Sequence variants of a minibinder against a response regulator receiver protein

The target is a response regulator receiver protein from Desulfovibrionaceae, possibly one domain of a longer chain. The site is a helix and its neighbouring strand, where hydrophobic side chains lie beside several acidic ones.

Target sequence: MSNKEISEMKLLVAEDSRPVMLVLKTYIKQLGIEPEYAESGTVAFDKLSSNKFDLAFMDVHMPEMDGREVVSRVREDGTTIPIIAMTTGDDPELLVSCLDAGYNSFLLKPIQKDELTQIIIKFHKKMN

Starting binder, 63 residues: MTPEQREKIRKILARWMEKRAKAKSKRTKKRVKKEIMKELRDQFTPAQIKQGVLEFFQELALN

In silico complex, binder last:
Amino acid sequence: MSNKEISEMKLLVAEDSRPVMLVLKTYIKQLGIEPEYAESGTVAFDKLSSNKFDLAFMDVHMPEMDGREVVSRVREDGTTIPIIAMTTGDDPELLVSCLDAGYNSFLLKPIQKDELTQIIIKFHKKMN
Amino acid sequence: MTPEQREKIRKILARWMEKRAKAKSKRTKKRVKKEIMKELRDQFTPAQIKQGVLEFFQELALN
Repeated sequence: MSNKEISEMKLLVAEDSRPVMLVLKTYIKQLGIEPEYAESGTVAFDKLSSNKFDLAFMDVHMPEMDGREVVSRVREDGTTIPIIAMTTGDDPELLVSCLDAGYNSFLLKPIQKDELTQIIIKFHKKMN
Repeated sequence: MTPEQREKIRKILARWMEKRAKAKSKRTKKRVKKEIMKELRDQFTPAQIKQGVLEFFQELALN
């Protein structure tokens, strides 16, 4: 059982939009967390395969490798951390495809600060 | 949605997750996903499916 402080969480944020990334960076740093970033699905996959993270936020629609493919592949490799979908759409087929890929939760863009903060706190609590 | 409808969607999604976990190939996984979407669409509106899936995500996040 981990007794990790929230500021010690290892977060990955995979987002190909720099403006969105900067907003997310700002929100996450307010919790004292210094997240790692991936600007593409390929980079996100590489980081998840090579490093340990406690929680990941993963854009669904990314160039080259879609977030759903990233998640599916890391789950096949044995990765069990929570991975939170970030997307602009919430139609039923999209949501089912995210569940099928192995995402654990869902945030609709534009990401609200309070919503992001609450999900980080929730998963931090589950770790301890 | 009624409590009965919410429970029915939850059971359908839970059964699908079990079947999906047992699937050995991408082709089987695609077929299972098509089956669940048809089962859901035959019984529920898109809005009901959306709400049910979102509630299912919340249950996974709590567990």

All structures and outcomes described here are computational predictions, untested by experiment.

At the start, the binder's first helix sets Trp16 against target Val96, Leu99 and Asp100, and its Arg20 pairs with that aspartate. The second helix brings Lys33, Met37 and Arg41 to the same target helix, while the third runs from target Pro92 across Leu95 to the strand around Phe106. Every mutation is in the binder, and each variant is built on and compared with the incumbent, the best design so far.

Predicted binding by the Lys50→Ala variant far surpasses that of the starting design. The lysine, in the third helix, forms a salt bridge with target Asp90. Alanine gives this up and rests on target Pro92, which binder Pro46 now also meets. A close nonpolar fit at the proline may be worth more than a charge pair made by a long, flexible side chain. Ala50 is carried forward.

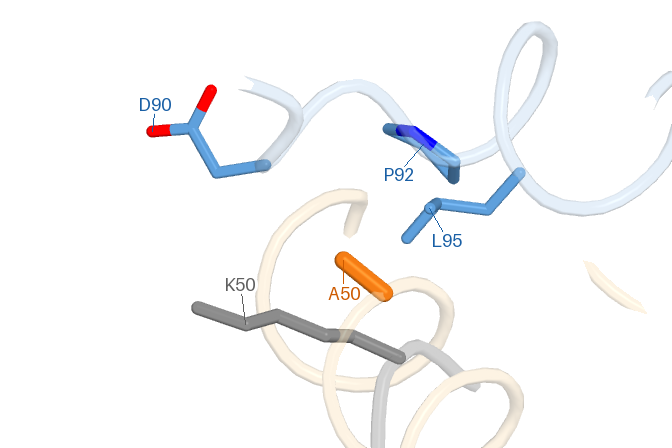
Lys50→Ala, with the old side chain in gray, the new one in orange, and target Asp90, Pro92 and Leu95 in blue. Only one of the repeated predictions is pictured each time, with dashes for its possible hydrogen bonds; some don't hold up in repeat predictions, and the text doesn't count them.

With Trp16→Met and Phe57→Met, the binder's modelled hold on the target is essentially unchanged. Met16 keeps the tryptophan's partners. In the third helix, Met57 retains target Tyr103, Ser105 and Phe106 but lets go of Cys98, Leu99 and Asn104. Binder Leu13 and Met17 pick up target Leu99, while binder Lys33 loses its salt bridge to target Asp100. These shifts may cancel, and neither mutation is kept.

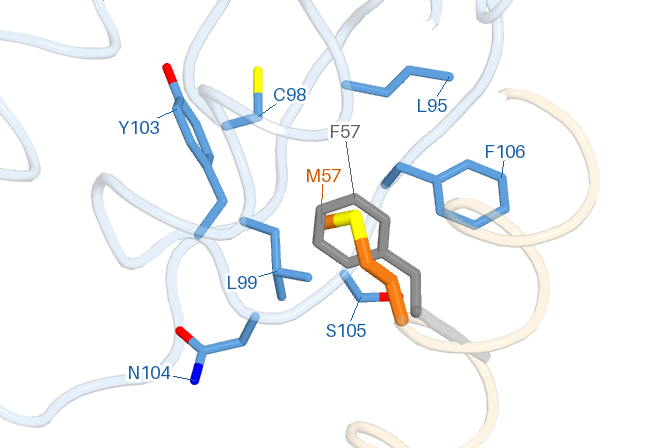
Phe57→Met beside target Cys98, Leu99 and Tyr103 through Phe106.

Against the incumbent, Arg41→Glu likely loses on binding. The arginine reaches from the second helix to form a salt bridge with target Glu93. Glutamate finds no lasting partner, and binder Met37 also loses touch with Glu93. Placing one negative charge near another probably turns attraction into repulsion, and Arg41 stays.

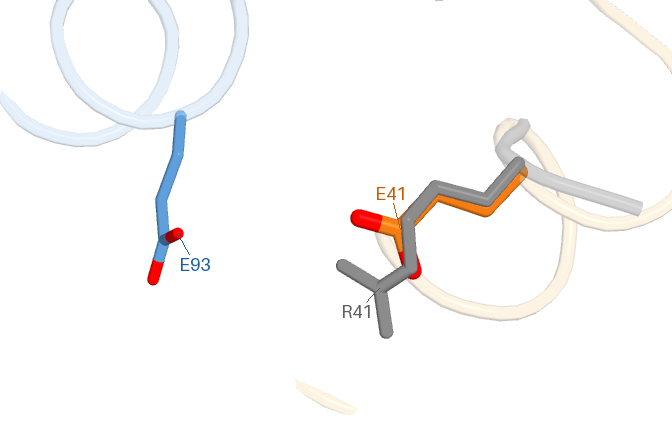
Arg41→Glu with target Glu93.

The variant combining Val32→Leu and Phe57→Ala is predicted to bind the target much more strongly. Position 32, in the second helix, has no sustained target contact with either side chain. Phe57 spreads over target Cys98, Leu99 and Tyr103 through Phe106, whereas alanine meets only Ser105 and Phe106. Meanwhile, binder Val53 gains target Phe106 and binder Leu62 gains target Lys122. Removing the ring plausibly lets the third helix settle against the strand, though leucine could also help by stabilizing the second helix. Both mutations enter the incumbent, with their shares of the gain unresolved.

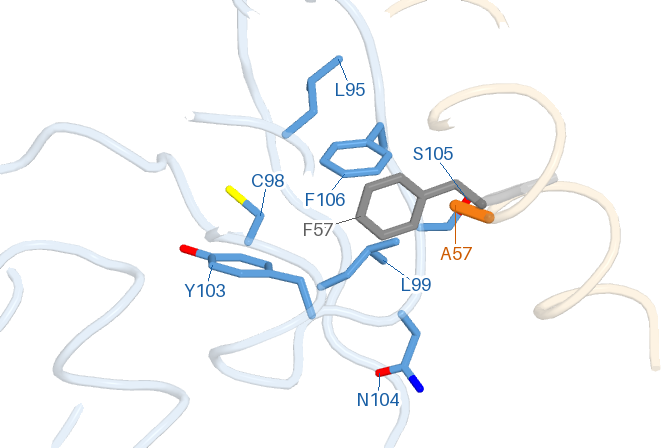
Phe57→Ala among target Leu95, Cys98, Leu99 and Tyr103 through Phe106.

Computed binding by the Leu54→Gly variant trails far behind that of the incumbent. From the middle of the third helix, leucine lies against target Leu95, Phe106 and Leu108. Glycine only grazes Phe106, and binder Ala50 comes away from target Pro92. The mutation probably both uncovers a hydrophobic patch and loosens the helix, so Leu54 remains.

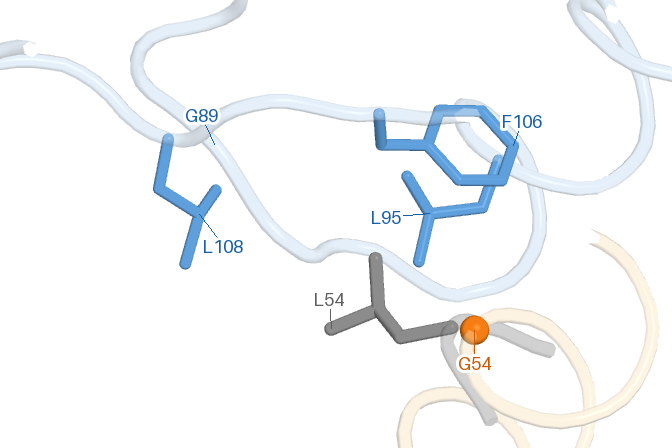
Leu54→Gly facing target Gly89, Leu95, Phe106 and Leu108.

In the variant with Met17→Ile and Leu54→Trp, the binder's predicted hold is weaker. Position 17, in the first helix, loses a faint contact with target Leu99. Tryptophan keeps the leucine's partners and extends to target Thr87 and Leu107, but binder Phe56 leaves target Leu99. The large ring may displace the third helix, although its effect cannot be separated from that of Ile17. Both are dropped.

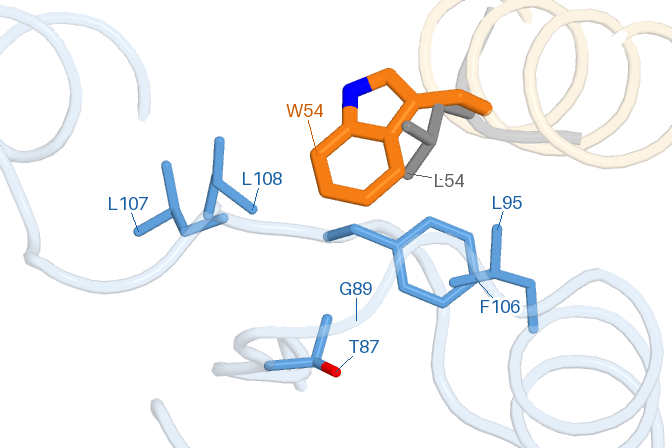
Leu54→Trp with target Thr87, Leu95, Phe106, Leu107 and Leu108.

Against the incumbent, Leu54→Phe with Leu62→Met is expected to lose on binding. Phe54 meets target Leu95, Phe106 and Leu108 just as leucine does, and Met62, at the end of the third helix, stays on target Lys122. The contacts do not explain the loss, and both leucines are retained.

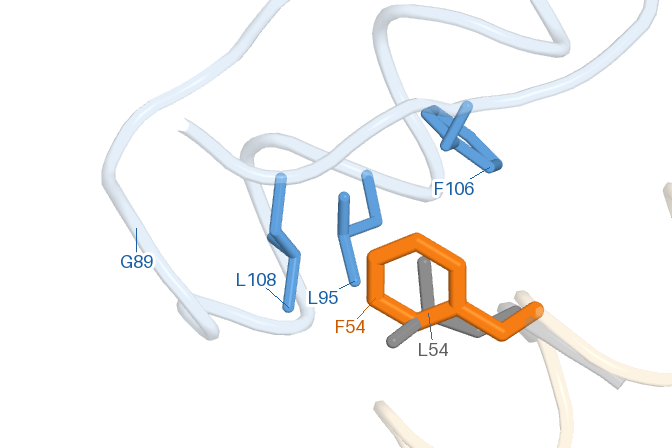
Leu54→Phe next to target Leu95, Phe106 and Leu108.

All told, the Ala50→Ile variant is modelled to bind about as well as the incumbent. Isoleucine keeps target Pro92 and adds Asp90, Asp91 and Leu95, while binder Lys33 slips off target Val96. There seems to be room for a larger nonpolar residue here but no net reward, so alanine stays.

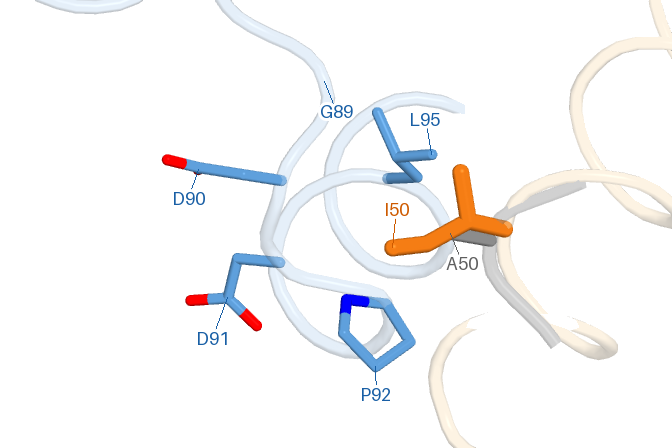
Ala50→Ile near target Asp90, Asp91, Pro92 and Leu95.

Predicted binding with Pro46→Lys and Ala57→Phe falls far short of the incumbent's. Lys46, early in the third helix, still touches target Pro92. The restored Phe57 recovers its broad footprint, but binder Val53 loses target Phe106 and binder Leu62 loses target Lys122. These are the very contacts that appeared when the ring was removed, which suggests that it props the helix away, though the lysine may share the blame. Neither mutation is adopted.

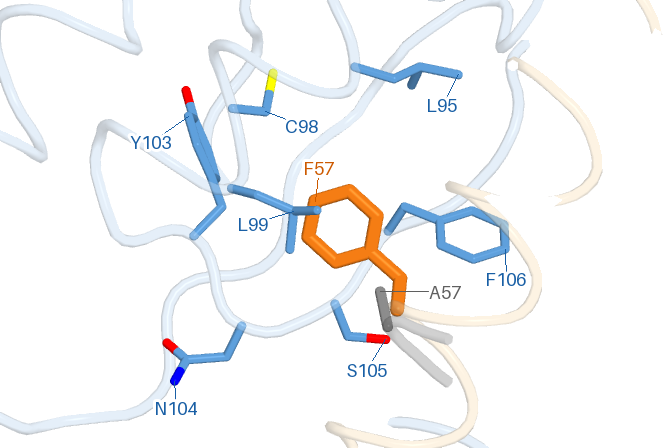
Ala57→Phe against target Cys98, Leu99 and Tyr103 through Phe106.

In the Pro46→Phe variant, the binder's computed hold is about the same. Either residue rests on target Pro92, and the aromatic ring finds no further partner. This edge of the interface appears to tolerate extra bulk without using it, and Pro46 is kept.

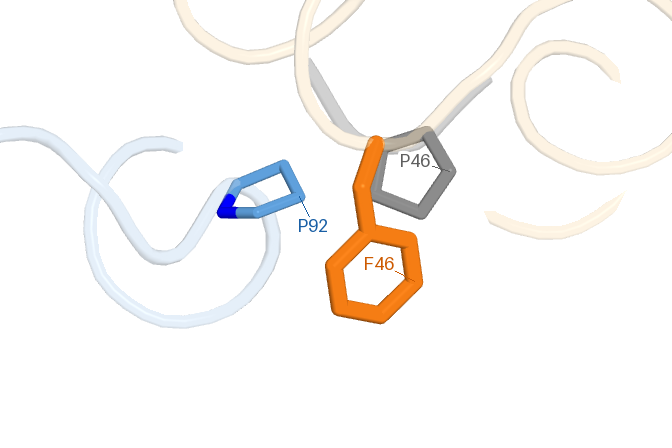
Pro46→Phe beside target Pro92.

Set against the incumbent, Val53→Ala with Ala57→Ser is predicted to lose on binding. Valine, one helical turn from position 57, spans target Leu95, Leu99 and Phe106, but Ala53 reaches only Leu95. Ser57 keeps target Ser105 and Phe106. Binder Phe56 also parts from target Leu99, and binder Lys33 from target Val96 and Asp100. Thinner hydrophobic packing is a plausible cause, as is the cost of burying a hydroxyl group. The incumbent stands.

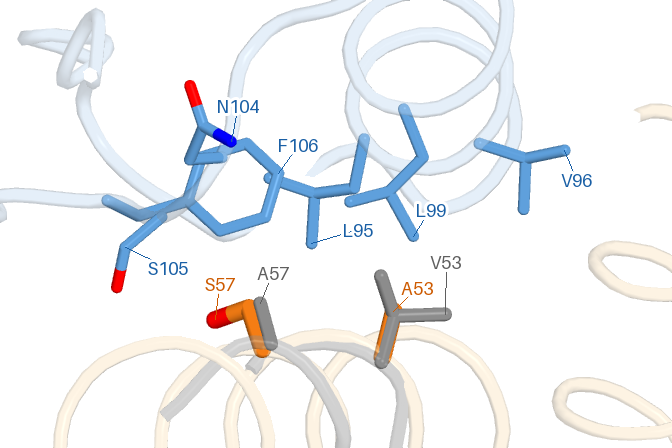
Val53→Ala and Ala57→Ser with target Leu95, Leu99, Ser105 and Phe106.

Overall, the Arg41→Lys variant is expected to bind much as the incumbent does. Lysine preserves the salt bridge to target Glu93 and also lies against that side chain. Taken with the glutamate variant, this suggests that positive charge matters more here than the group carrying it. Arg41 remains.

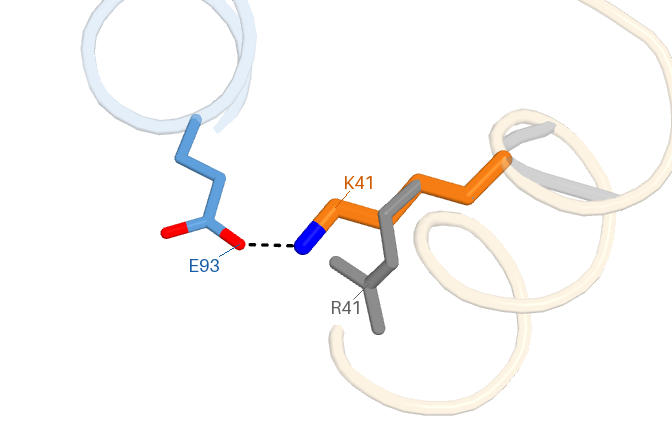
Arg41→Lys opposite target Glu93.

Modelled binding by the Gln58→Glu variant resembles that of the incumbent. Both side chains merely brush target Ser105 and Lys122 from the third helix. The new negative charge forms no salt bridge with the lysine, which may be why it adds nothing, and glutamine is retained.

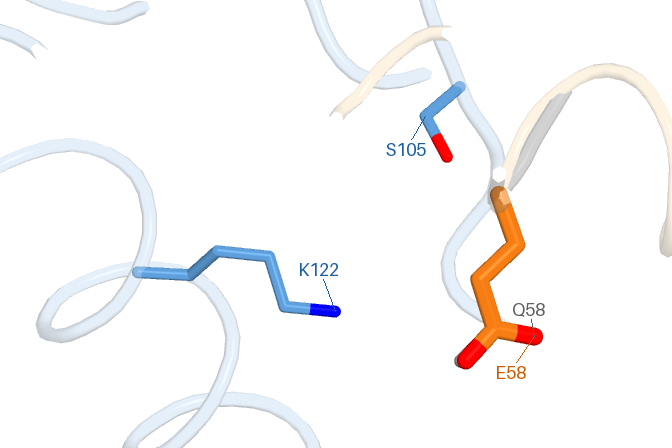
Gln58→Glu near target Ser105 and Lys122.

With Lys33→Arg and Leu54→Ile, the binder's predicted hold is little changed. Arginine keeps target Val96 and the salt bridge to Asp100, and adds Ser97. Isoleucine covers the same hydrophobic patch as leucine. Binder Ala57 replaces Phe56 on target Leu99, and binder Ala61 and Leu62 gain target Asn104 and Phe123, respectively. Preserving charge at one position and nonpolar size at the other appears acceptable, but neither mutation is carried forward.

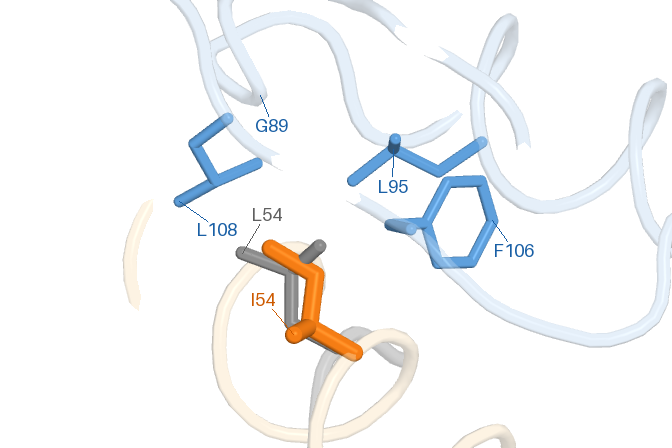
Leu54→Ile facing target Leu95, Phe106 and Leu108.

Against the incumbent, Ala57→Leu likely loses heavily on binding. Leucine adds target Leu99 to the alanine's contacts with Ser105 and Phe106. However, binder Val53 again loses target Phe106, and binder Lys33 trades target Val96 and its Asp100 salt bridge for Ser97. As a lone mutation, this is the clearest sign that bulk at position 57 disturbs the surrounding fit, even when it is hydrophobic. Ala57 stays.

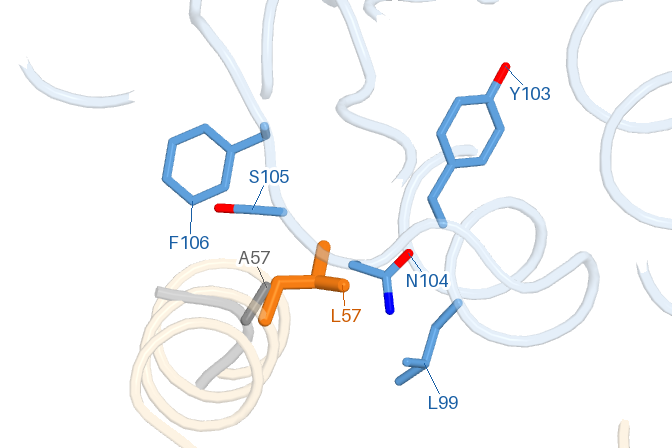
Ala57→Leu among target Leu99 and Tyr103 through Phe106.

All told, the variant with Ile49→Leu and Val53→Phe is computed to bind much more weakly. Leu49, in the third helix, keeps the contact with target Pro92. Phe53 stays on target Leu95 but exchanges Leu99 and Phe106 for Pro92 and Val96. Binder Met37 and Ala50 shift partners, and binder Phe56 loses target Leu99. The ring seems too large for the valine's place between the target's helix and strand, although Leu49 may contribute. Both are set aside.

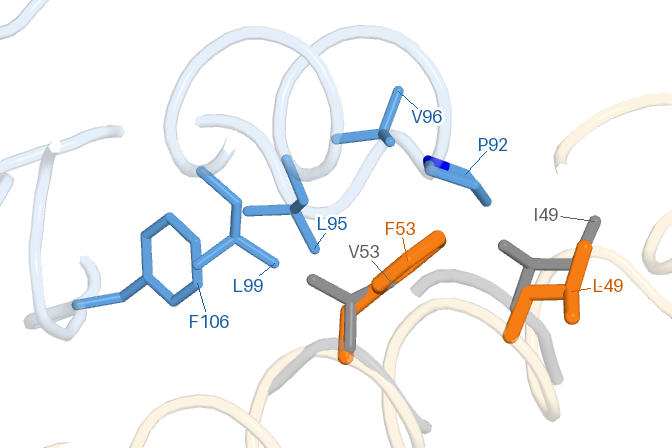
Ile49→Leu and Val53→Phe with target Pro92, Leu95, Val96, Leu99 and Phe106.

Expected binding with Trp16→Ile and Phe56→Val lags far behind the incumbent's. Trp16 covers target Val96, Leu99 and Asp100, and Phe56 joins it on Leu99 from the third helix. Neither replacement stays in contact with the target. Binder Lys26 and Lys33 also lose their respective salt bridges to target Glu76 and Asp100. The shorter, branched side chains probably cannot span the gap, though their separate costs are unknown. Both aromatic residues are retained.

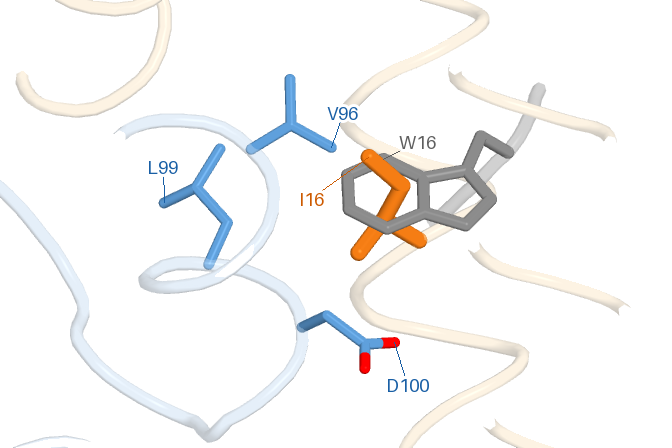
Trp16→Ile beside target Val96, Leu99 and Asp100.

In the variant with Leu54→Lys and Ala57→Phe, the binder's predicted hold is weaker. Lysine keeps target Leu95 and Phe106 and exchanges Leu108 for a salt bridge with Asp90, while Phe57 again spreads across the target's helix and strand. Binder Lys26 and Lys33 lose their salt bridges, and binder Ala50 leaves target Pro92. Crowding at position 57 would fit the earlier variants, but the lysine's own effect is unresolved. Neither mutation is kept.

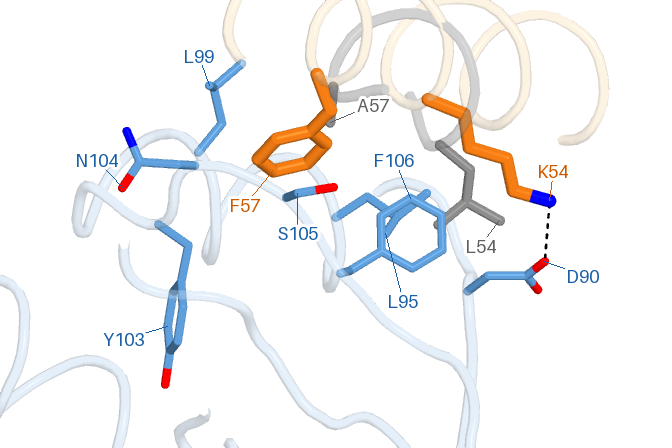
Leu54→Lys and Ala57→Phe with target Asp90, Leu95, Leu99 and Tyr103 through Phe106.

The best design overall carries Val32→Leu, Lys50→Ala and Phe57→Ala. It is predicted to bind far better than the start, and its interface is modelled with confidence.

Final binder sequence: MTPEQREKIRKILARWMEKRAKAKSKRTKKRLKKEIMKELRDQFTPAQIAQGVLEFAQELALN

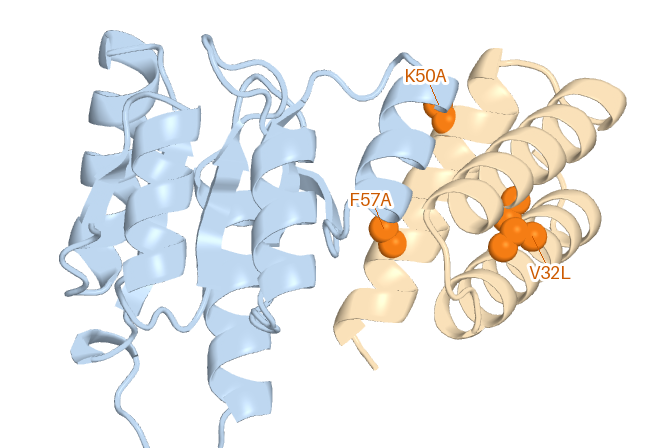
The final complex, with the target in pale blue, the binder in pale orange, and the side chains that differ from the start as orange spheres.

The predictions favor a binder whose third helix fits closely over target Pro92, Leu95, Leu99, Phe106 and Leu108. That means alanine at binder position 57, a valine-sized side chain at 53, a medium aliphatic residue at 54, and a nonpolar residue such as alanine or isoleucine at 50. They also favor keeping the aromatic pair at binder positions 16 and 56 over target Leu99, and a positive charge at 41 opposite target Glu93. Binder Arg20 and Lys33 pair with target Asp100, and binder Lys26 with target Glu76, though no mutation tests the need for those charges. Binder positions 46 and 58 accept phenylalanine and glutamate, respectively, without benefit.

The predictions disfavor bulk at binder position 57, glycine at 54, lysine at 50 and glutamate at 41. With less certainty, because the mutations come in pairs, they also disfavor aromatic rings at 53 or 54 and a smaller residue at 53. On this surface, a side chain that touches more of the target often appears to do so at the expense of its neighbours.